# Reshaping a nanobody's interface with a VOC family protein

The starting design was a nanobody (VHH) modelled against the strands and loops of a VOC family protein from Actinomycetes.

Target sequence: MRVIRVMADLRVADVEAAKSFYTDYLGLSTEEFNMGWVARYTSPDSRANVQLVTRDATAPEDPVISVHVDDVEGAYEDAQKLGYEIVHPLT

Starting nanobody: EVQLVESGGGLVQPGGSLRLSCTTSTSLSSIDVLGWYRQAPGKQRELVASIIRSGFTYYADSMKGRFTISRDNARNTVFLEMNNLTTEDTAVYYCNALISEDGLRATDYWGQGTQVTVSS

The two are predicted to dock like this:
């Protein structure tokens, strides 16, 4: 398994109201996507990023980071073999 | 080029249930955001349900409690389970995928749609 990206998950009341701090003040000016309920802002100079998620979106354990891997099934099997806690089965 | 193919639409009675499927030509693990949209005649396309890679889900208010988005990574398939359907749910349902590469602006991919008709 190889980690491609690590993304911070930040709960916000409203993406449009919140985004200027990240885009203008922090310079995370690349909007990779914005669906209203979720948006990802990334530095044009690096892979620094945030993922803004509205509070009305649901997640089982409300994670604080998201990790993109090249083989999610292999990562899941390795976590089981190494004895890490699986909070929810692979979906 | 990513291809999305919806299936499972059809005619159903009010109060009925359907499960829509969307098969993708790429691994679901490579897709940042998956979503279901719908468009009724004379109306604009609207978001129904969505799920991001990390597992956050979102439902439009009128779908909460009735519709469930889920995925099967082994079959490259995303589902929309629709329960307690009413005539107001009659629409073409579209699968959507957003894929971001190298921190660039994500690319949208759309299926051709599957018709759902709720009528007595």
């Amino acid at each position: 398994m190889r980690v491609i990206r690590v993304m911070a998950d930040l709960r916000v009341a409203d993406v449009e109201a919140a985004k200027s701090f990240y885009t203008d003040y922090l310079g995370l000016s690349t909007e990779e996507f914005n669906m209203g309920w979720v948006a990802r802002y990334t530095s044009p100079d690096s892979r620094a990023n945030v993922q803004l998620v509205t509070r009305d979106a649901t997640a089982p354990e409300d994670p604080v980071i998201s990790v993109h891997v090249d083989d999610v099934e292999g990562a899941y099997e390795d976590a089981q073999k190494l004895g890490y806690e699986i909070v929810h089965p692979l979906t | 080029e990513v291809q999305l193919v919806e299936s499972g639409g059809g005619l159903v009675q009010p109060g009925g249930s359907l499960r829509l499927s969307c098969t993708t030509s790429t691994s679901l693990s490579s897709i940042d955001v998956l979503g279901w949209y719908r468009q009724a005649p004379g109306k604009q396309r609207e978001l129904v349900a969505s799920i991001i890679r990390s597992g956050f889900t979102y439902y439009a208010d009128s779908m909460k409690g009735r519709f469930t988005i889920s995925r099967d990574n082994a079959r490259n398939t995303v589902f929309l389970e629709m329960n307690n359907l009413t005539t107001e749910d009659t629409a073409v349902y579209y699968c959507n995928a957003l894929i971001s590469e190298d921190g660039l602006r994500a690319t949208d991919y759309w299926g051709q749609g599957t018709q759902v008709t709720v009528s007595s």

Residues are numbered sequentially along each chain, without an antibody scheme. The binder's CDR2 loop surrounded target Trp37 and reached target Thr58 and His68. Binder Val33, Tyr37 and Leu98 covered a hydrophobic patch formed by target Phe33 and Met35, while binder Asp32 and Asp102 formed salt bridges with target Arg40 and Arg47, respectively.

Each round applied swaps to the best design so far, the incumbent. All structures and outcomes here reflect computational predictions, not laboratory measurements.

## Round 1: I52L/T57A

In CDR2, Ile52 rested against target Trp37, and Thr57 shared a backbone hydrogen bond with target Thr58. With I52L/T57A, the design ranked worse. Leu52 added target Val38 and Ala57 kept the backbone bond, but binder Ser54 lost target Ser66 and binder Phe56 left target Trp37. The swaps may have disturbed the loop's seating.

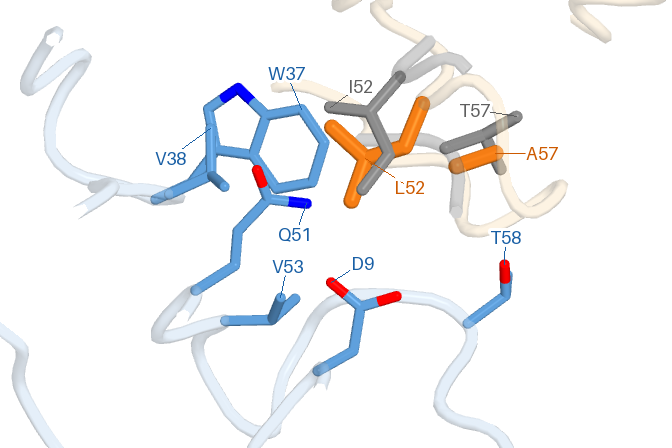
I52L/T57A, with old side chains in gray, new ones in orange, and target residues including Trp37, Val38 and Thr58 in blue. Only one of the repeated predictions is pictured each time, with dashes for its possible hydrogen bonds; the text follows the consensus of the predictions, so the two can differ.

## Round 2: R53H/T57N

R53H/T57N replaced CDR2's Arg53, which lay against and hydrogen-bonded to target His68, and Thr57, the backbone partner of target Thr58. The ranking was essentially unchanged, so the incumbent stayed. His53 touched target His68 without the bond, while Asn57 added one to target Thr58. Gains and losses perhaps cancelled.

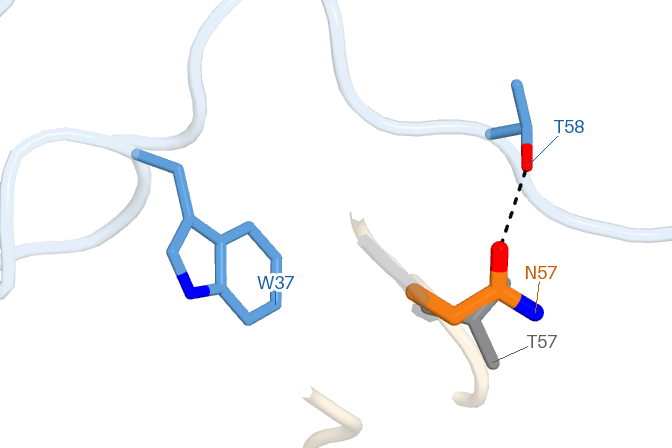
T57N beside target Trp37 and Thr58.

## Round 3: S54N/S100Y

Ser54 in CDR2 hydrogen-bonded to target Ser66, as Ser100 in CDR3 did to target Glu32. S54N/S100Y was predicted to bind more weakly. Asn54 kept its bond, but Tyr100 merely leaned on target Glu32, and CDR3 lost contacts with target Arg47 and Phe33. The bulky tyrosine may have displaced that loop, though neither swap was tested alone.

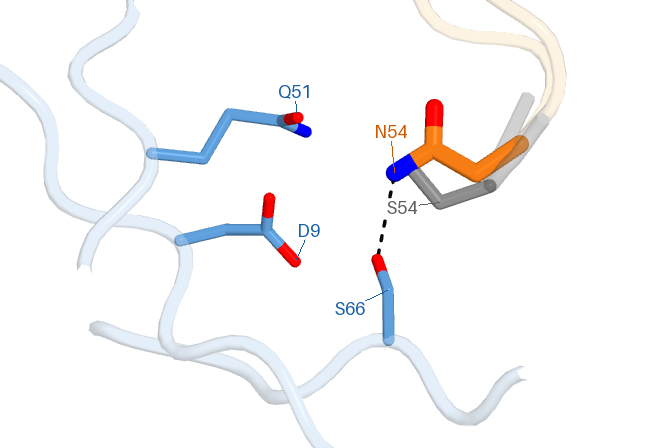
S54N with target Asp9, Gln51 and Ser66.

## Round 4: Y58S/L98F

Before Y58S/L98F, CDR2's Tyr58 contacted target Trp37 and Asp56, and CDR3's Leu98 covered target Phe33 and Met35. The variant ranked worse. Ser58 no longer reached target Asp56, and although Phe98 stayed on the patch, the nanobody shifted and lost contacts with target His68 and Ser66. Removing one ring and adding another plausibly tilted it.

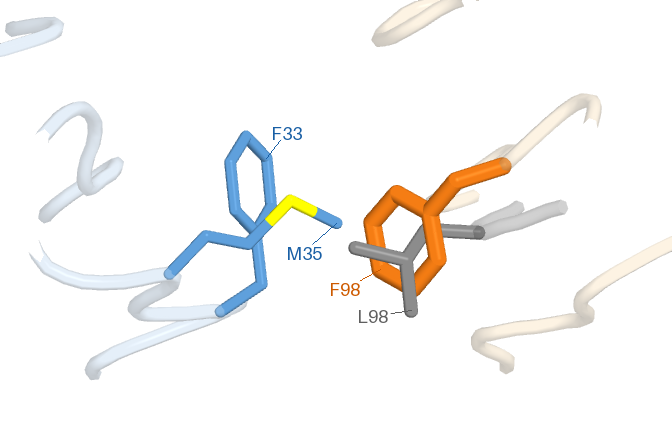
L98F next to target Phe33 and Met35.

## Round 5: R53Y/L104S

R53Y/L104S changed the arginine bonded to target His68 and a CDR3 leucine that only grazed target Thr30 and Glu32. This design ranked better and became the incumbent. Tyr53 lay against target His68 and hydrogen-bonded to the backbone of target Val69, and binder Ser29 gained a backbone hydrogen bond to target His68. Ser104 remained peripheral, making tyrosine, a flat ring with a polar tip, the likelier contributor.

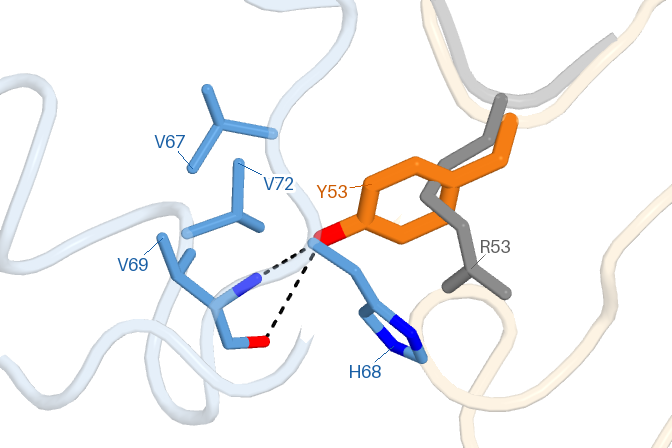
R53Y among target Val67, His68, Val69 and Val72.

## Round 6: F56M/N96G

In the incumbent, CDR2's Phe56 nestled among target Asp9, Trp37, Ala59 and Pro60, while CDR3's Asn96 brushed target Met35. F56M/N96G ranked far worse. Met56 traded target Trp37 and Pro60 for target Val53, and Gly96 made no lasting contact. A flexible chain probably filled this site less well than a ring, and glycine may have loosened CDR3.

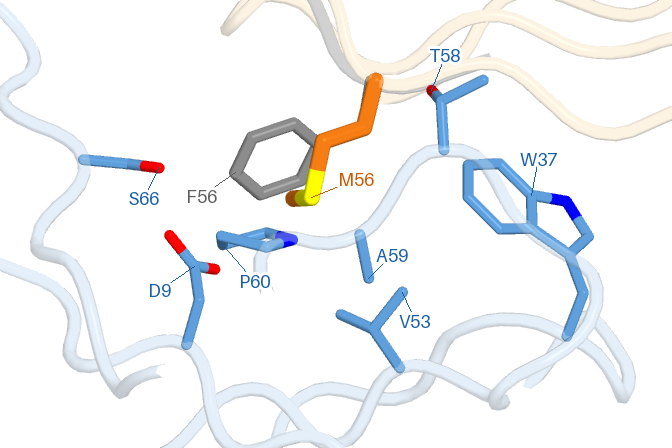
F56M with target Asp9, Trp37, Val53, Ala59 and Pro60.

## Round 7: V33F/D102S

V33F/D102S altered CDR1's Val33, which touched target Phe33 and Met35, and CDR3's Asp102, which paired with target Arg47. Predicted binding was about the same, and the incumbent was kept. The new phenylalanine met target Met35, Trp37 and Val38, while Ser102 found no stable partner. Either the salt bridge mattered little or the new packing compensated.

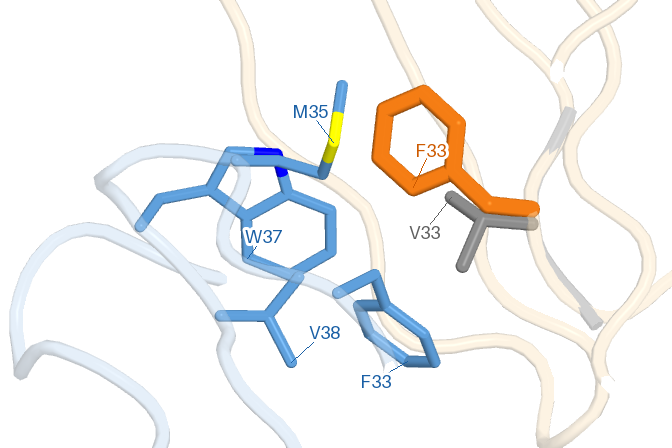
The binder's V33F beside target Phe33, Met35, Trp37 and Val38.

## Round 8: F56L/S104F

Binder Phe56 filled the site by target Asp9 and Pro60, whereas Ser104 skimmed target Thr30 and Glu32. The prediction for F56L/S104F was much weaker binding. Leu56 touched target Trp37, Val53, Ala57 and Ala59 but missed Asp9 and Pro60, and Phe104 gained nothing. Hydrophobicity alone seemed insufficient at binder position 56.

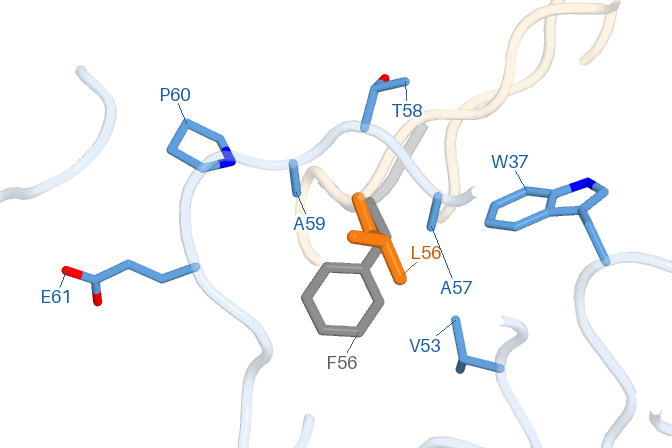
F56L amid target Trp37, Val53, Ala57 and Ala59.

## Round 9: S29M/Y53D

CDR1's Ser29 and CDR2's Tyr53 both engaged target His68. Replacing them through S29M/Y53D gave a design that ranked worse. Met29 had no persistent contact, and Asp53 formed a salt bridge with target Arg40 instead. The charge pair apparently could not repay the losses around target His68 and Val69.

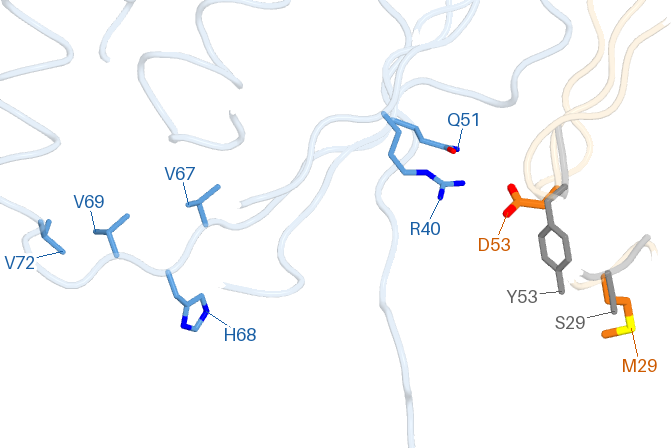
S29M/Y53D with target Arg40, His68 and Val69.

## Round 10: D32E/S50R

D32E/S50R lengthened CDR1's Asp32, the partner of target Arg40, and enlarged CDR2's Ser50, which touched and hydrogen-bonded to target Trp37. It ranked far worse. The nanobody could not be placed reliably, so no contacts explain the result. Crowding an arginine against the tryptophan is one possible cause.

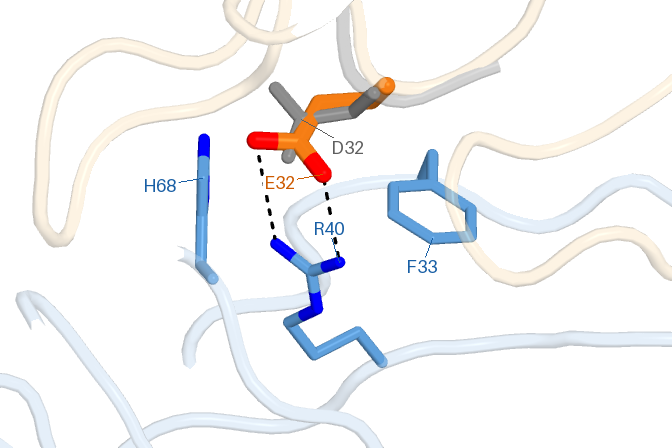
D32E with target Phe33, Arg40 and His68.

## Round 11: S100T/G103Y

In CDR3, Ser100 bonded to target Glu32, and Gly103 lay at the fringe of target Arg5, Thr30, Glu32 and Thr42. S100T/G103Y ranked about level with the incumbent and was not retained. Thr100 touched target Glu32 and Phe33 and bonded to target Arg40, while Tyr103 spread over target Arg5, Thr42 and Arg47. Why the added contacts brought no benefit was unclear.

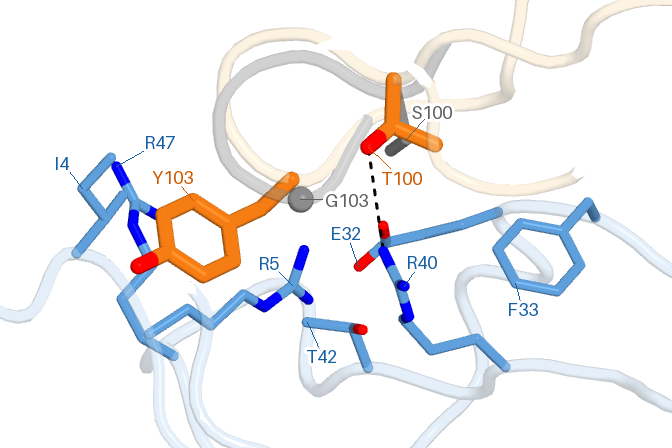
S100T/G103Y near target Arg5, Glu32, Arg40, Thr42 and Arg47.

## Round 12: Y53A/F56W

Y53A/F56W removed the binder's ring at target His68 and enlarged the one by target Asp9, Trp37, Ala59 and Pro60. The pair was predicted to bind far more weakly. Ala53 lost steady contact, while Trp56 left target Asp9 and extended to target Arg11 and Pro63. Binder Ser29 and Thr57 also lost hydrogen bonds. Without the tyrosine as an anchor, CDR2 may have settled poorly, so the result said little about tryptophan itself.

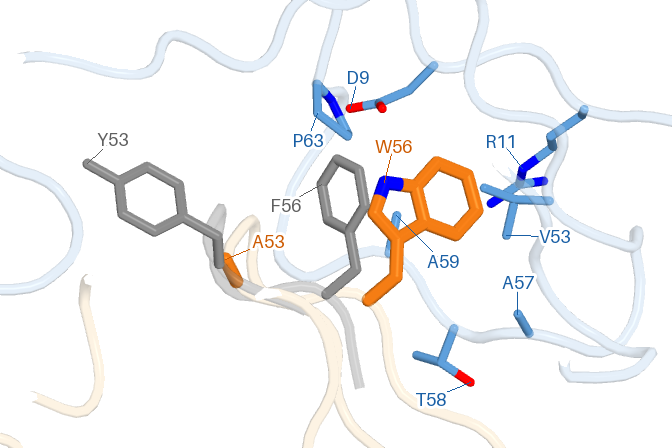
Y53A/F56W with target Asp9, Arg11, Ala59 and Pro63.

## Round 13: F56P/A106T

Binder Phe56 sat against target Trp37 and its surroundings, and CDR3's Ala106 touched target Phe33 while pairing backbones with target Glu32. F56P/A106T ranked far worse. Pro56 scarcely reached the target, and binder Thr57 lost its backbone pairing with target Thr58. Thr106 bonded to the backbone of target Glu32 but left target Phe33. Proline probably both emptied the site and distorted CDR2.

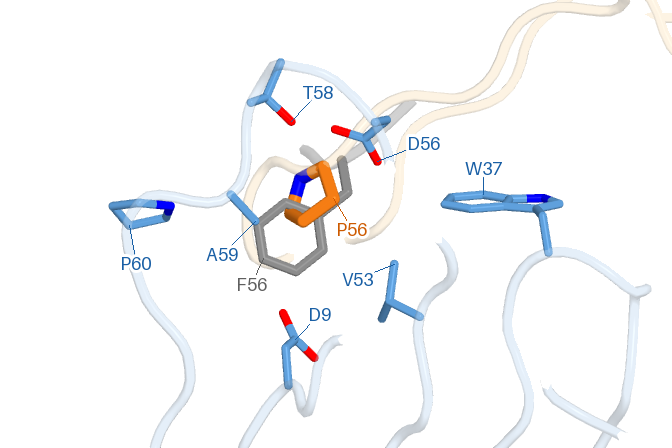
F56P near target Trp37, Val53, Thr58 and Ala59.

## Round 14: Y53V/S54T

Y53V/S54T changed CDR2 neighbours: Tyr53, at target His68 and Val69, and Ser54, bonded to target Ser66. Weaker binding was predicted. Thr54 preserved its bond and added packing, but binder Val53 held no steady contact. Valine was presumably too short to span the gap.

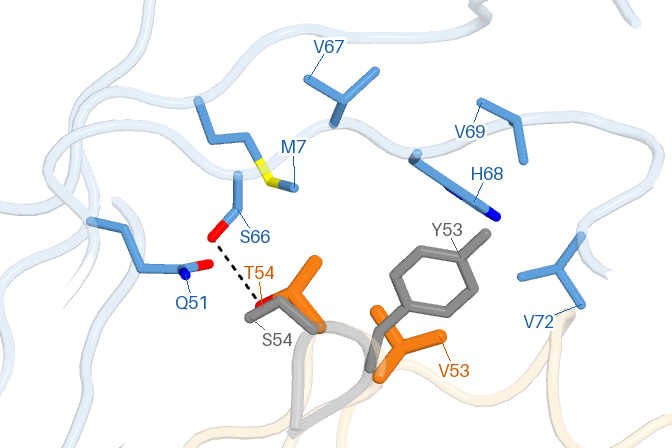
Y53V/S54T with target Ser66, His68 and Val69.

## Round 15: Y53N/S104N

Binder Tyr53 held target His68 and Val69, while Ser104 hardly met target Thr30 and Glu32. After Y53N/S104N, the design ranked far worse. Both asparagines made only glancing contact, and binder Tyr58 left target Asp56, although binder Arg105 gained a salt bridge with target Glu31. Losing the ring again seemed costly, but the contacts did not explain the size of the drop.

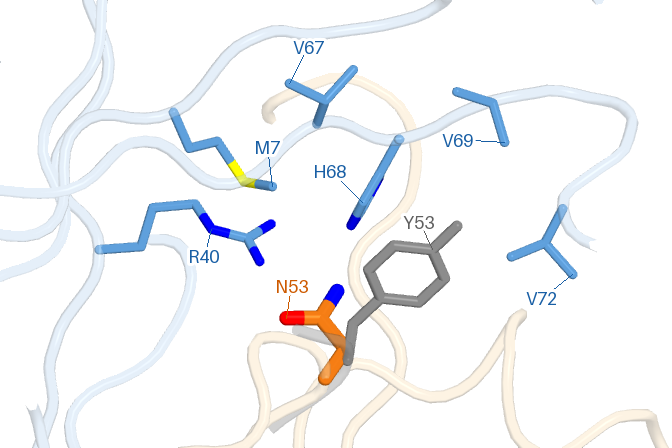
Y53N near target Met7, Arg40, His68 and Val69.

## Round 16: S29W/F56W

S29W/F56W put tryptophans in place of Ser29, with its backbone bond to target His68, and Phe56, among target Asp9, Trp37, Ala59 and Pro60. Predicted to bind more tightly, it became the incumbent. Trp29 reached target Val72, in a helix, and Leu90. Trp56 contacted target Asp9, Val53, Ala59, Pro60 and Val64, and binder Tyr53 gained target Met7 and Gln51, though binder Ser54 lost its hydrogen bond. Greater hydrophobic burial was the likely benefit. Neither swap was isolated, but the contrast with round 12 suggested that Trp56 depended on the binder residues accompanying it.

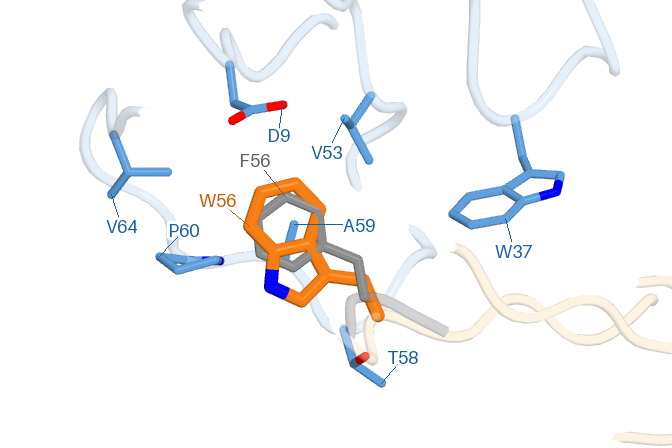
F56W among target Asp9, Val53, Ala59, Pro60 and Val64.

## Round 17: S54A/L98V

Binder Ser54 now only brushed target Ser66, while Leu98 still covered target Phe33 and Met35. S54A/L98V ranked better and was carried forward. Both new residues kept the same partners. Binder Ile52 gained target Val38 and binder Trp56 gained target Thr58, although framework Tyr37 left target Met35. Smaller side chains may have let the nanobody settle closer, consistent with the poorer ranking of the Phe98 variant.

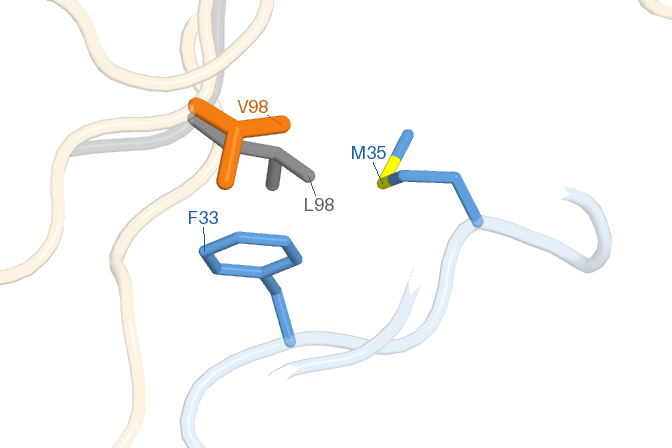
L98V beside target Phe33 and Met35.

## Round 18: V33I/Y53H

V33I/Y53H replaced binder Val33, on target Phe33 and Met35, and binder Tyr53, on target His68. The result ranked worse. Ile33 kept the same partners, but His53 only skirted target Met7, Arg40 and Ser66, and binder Ser100 lost its packing against target Glu32. Histidine had roughly matched arginine in round 2, yet apparently could not match tyrosine.

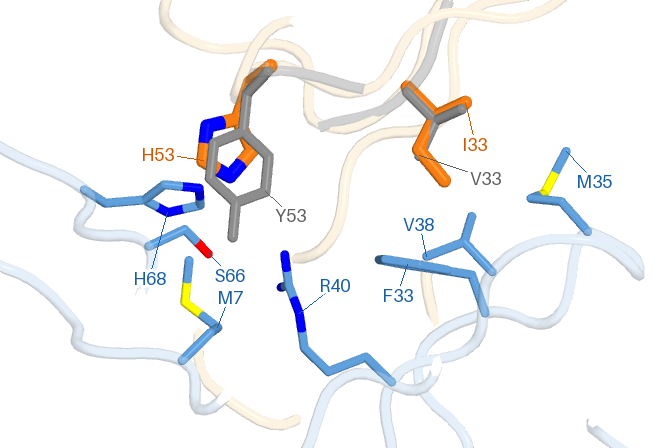
V33I/Y53H with target Met7, Phe33, Met35, Arg40 and His68.

## The design carrying S29W/R53Y/S54A/F56W/L98V/L104S

The best design emerged from round 17 and included the swaps from rounds 5 and 16. It ranked far better than the start, and its interface was predicted with confidence.

Final nanobody: EVQLVESGGGLVQPGGSLRLSCTTSTSLWSIDVLGWYRQAPGKQRELVASIIYAGWTYYADSMKGRFTISRDNARNTVFLEMNNLTTEDTAVYYCNAVISEDGSRATDYWGQGTQVTVSS

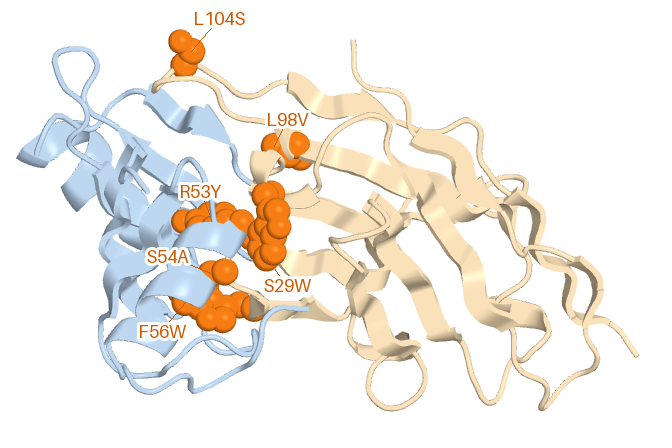
The final complex, with the target in pale blue, the binder in pale orange and side chains changed from the start as orange spheres.

The predictions favored aromatic anchors in CDR2. Binder position 53 did best with tyrosine against target His68, and position 56 with phenylalanine or, alongside Tyr53 and Trp29, tryptophan near target Asp9 and Pro60. Binder Trp29 extended the interface to target Val72 and Leu90. Compact valines at binder positions 33 and 98 suited target Phe33 and Met35, and alanine sufficed at binder position 54.

The favored design also kept binder Ser50, Ile52 and Tyr58 around target Trp37, binder Asp32 opposite target Arg40, and binder Ser100 bonded to target Glu32. Binder Thr57 and Ala106 retained their backbone pairing with the target.

Because swaps came in pairs, individual preferences remain inferences. The predictions argued against shortening binder Tyr53, placing a nonaromatic residue at 56, or adding much bulk at 50, 98 or 100, and new salt bridges did not make up for a lost aromatic anchor.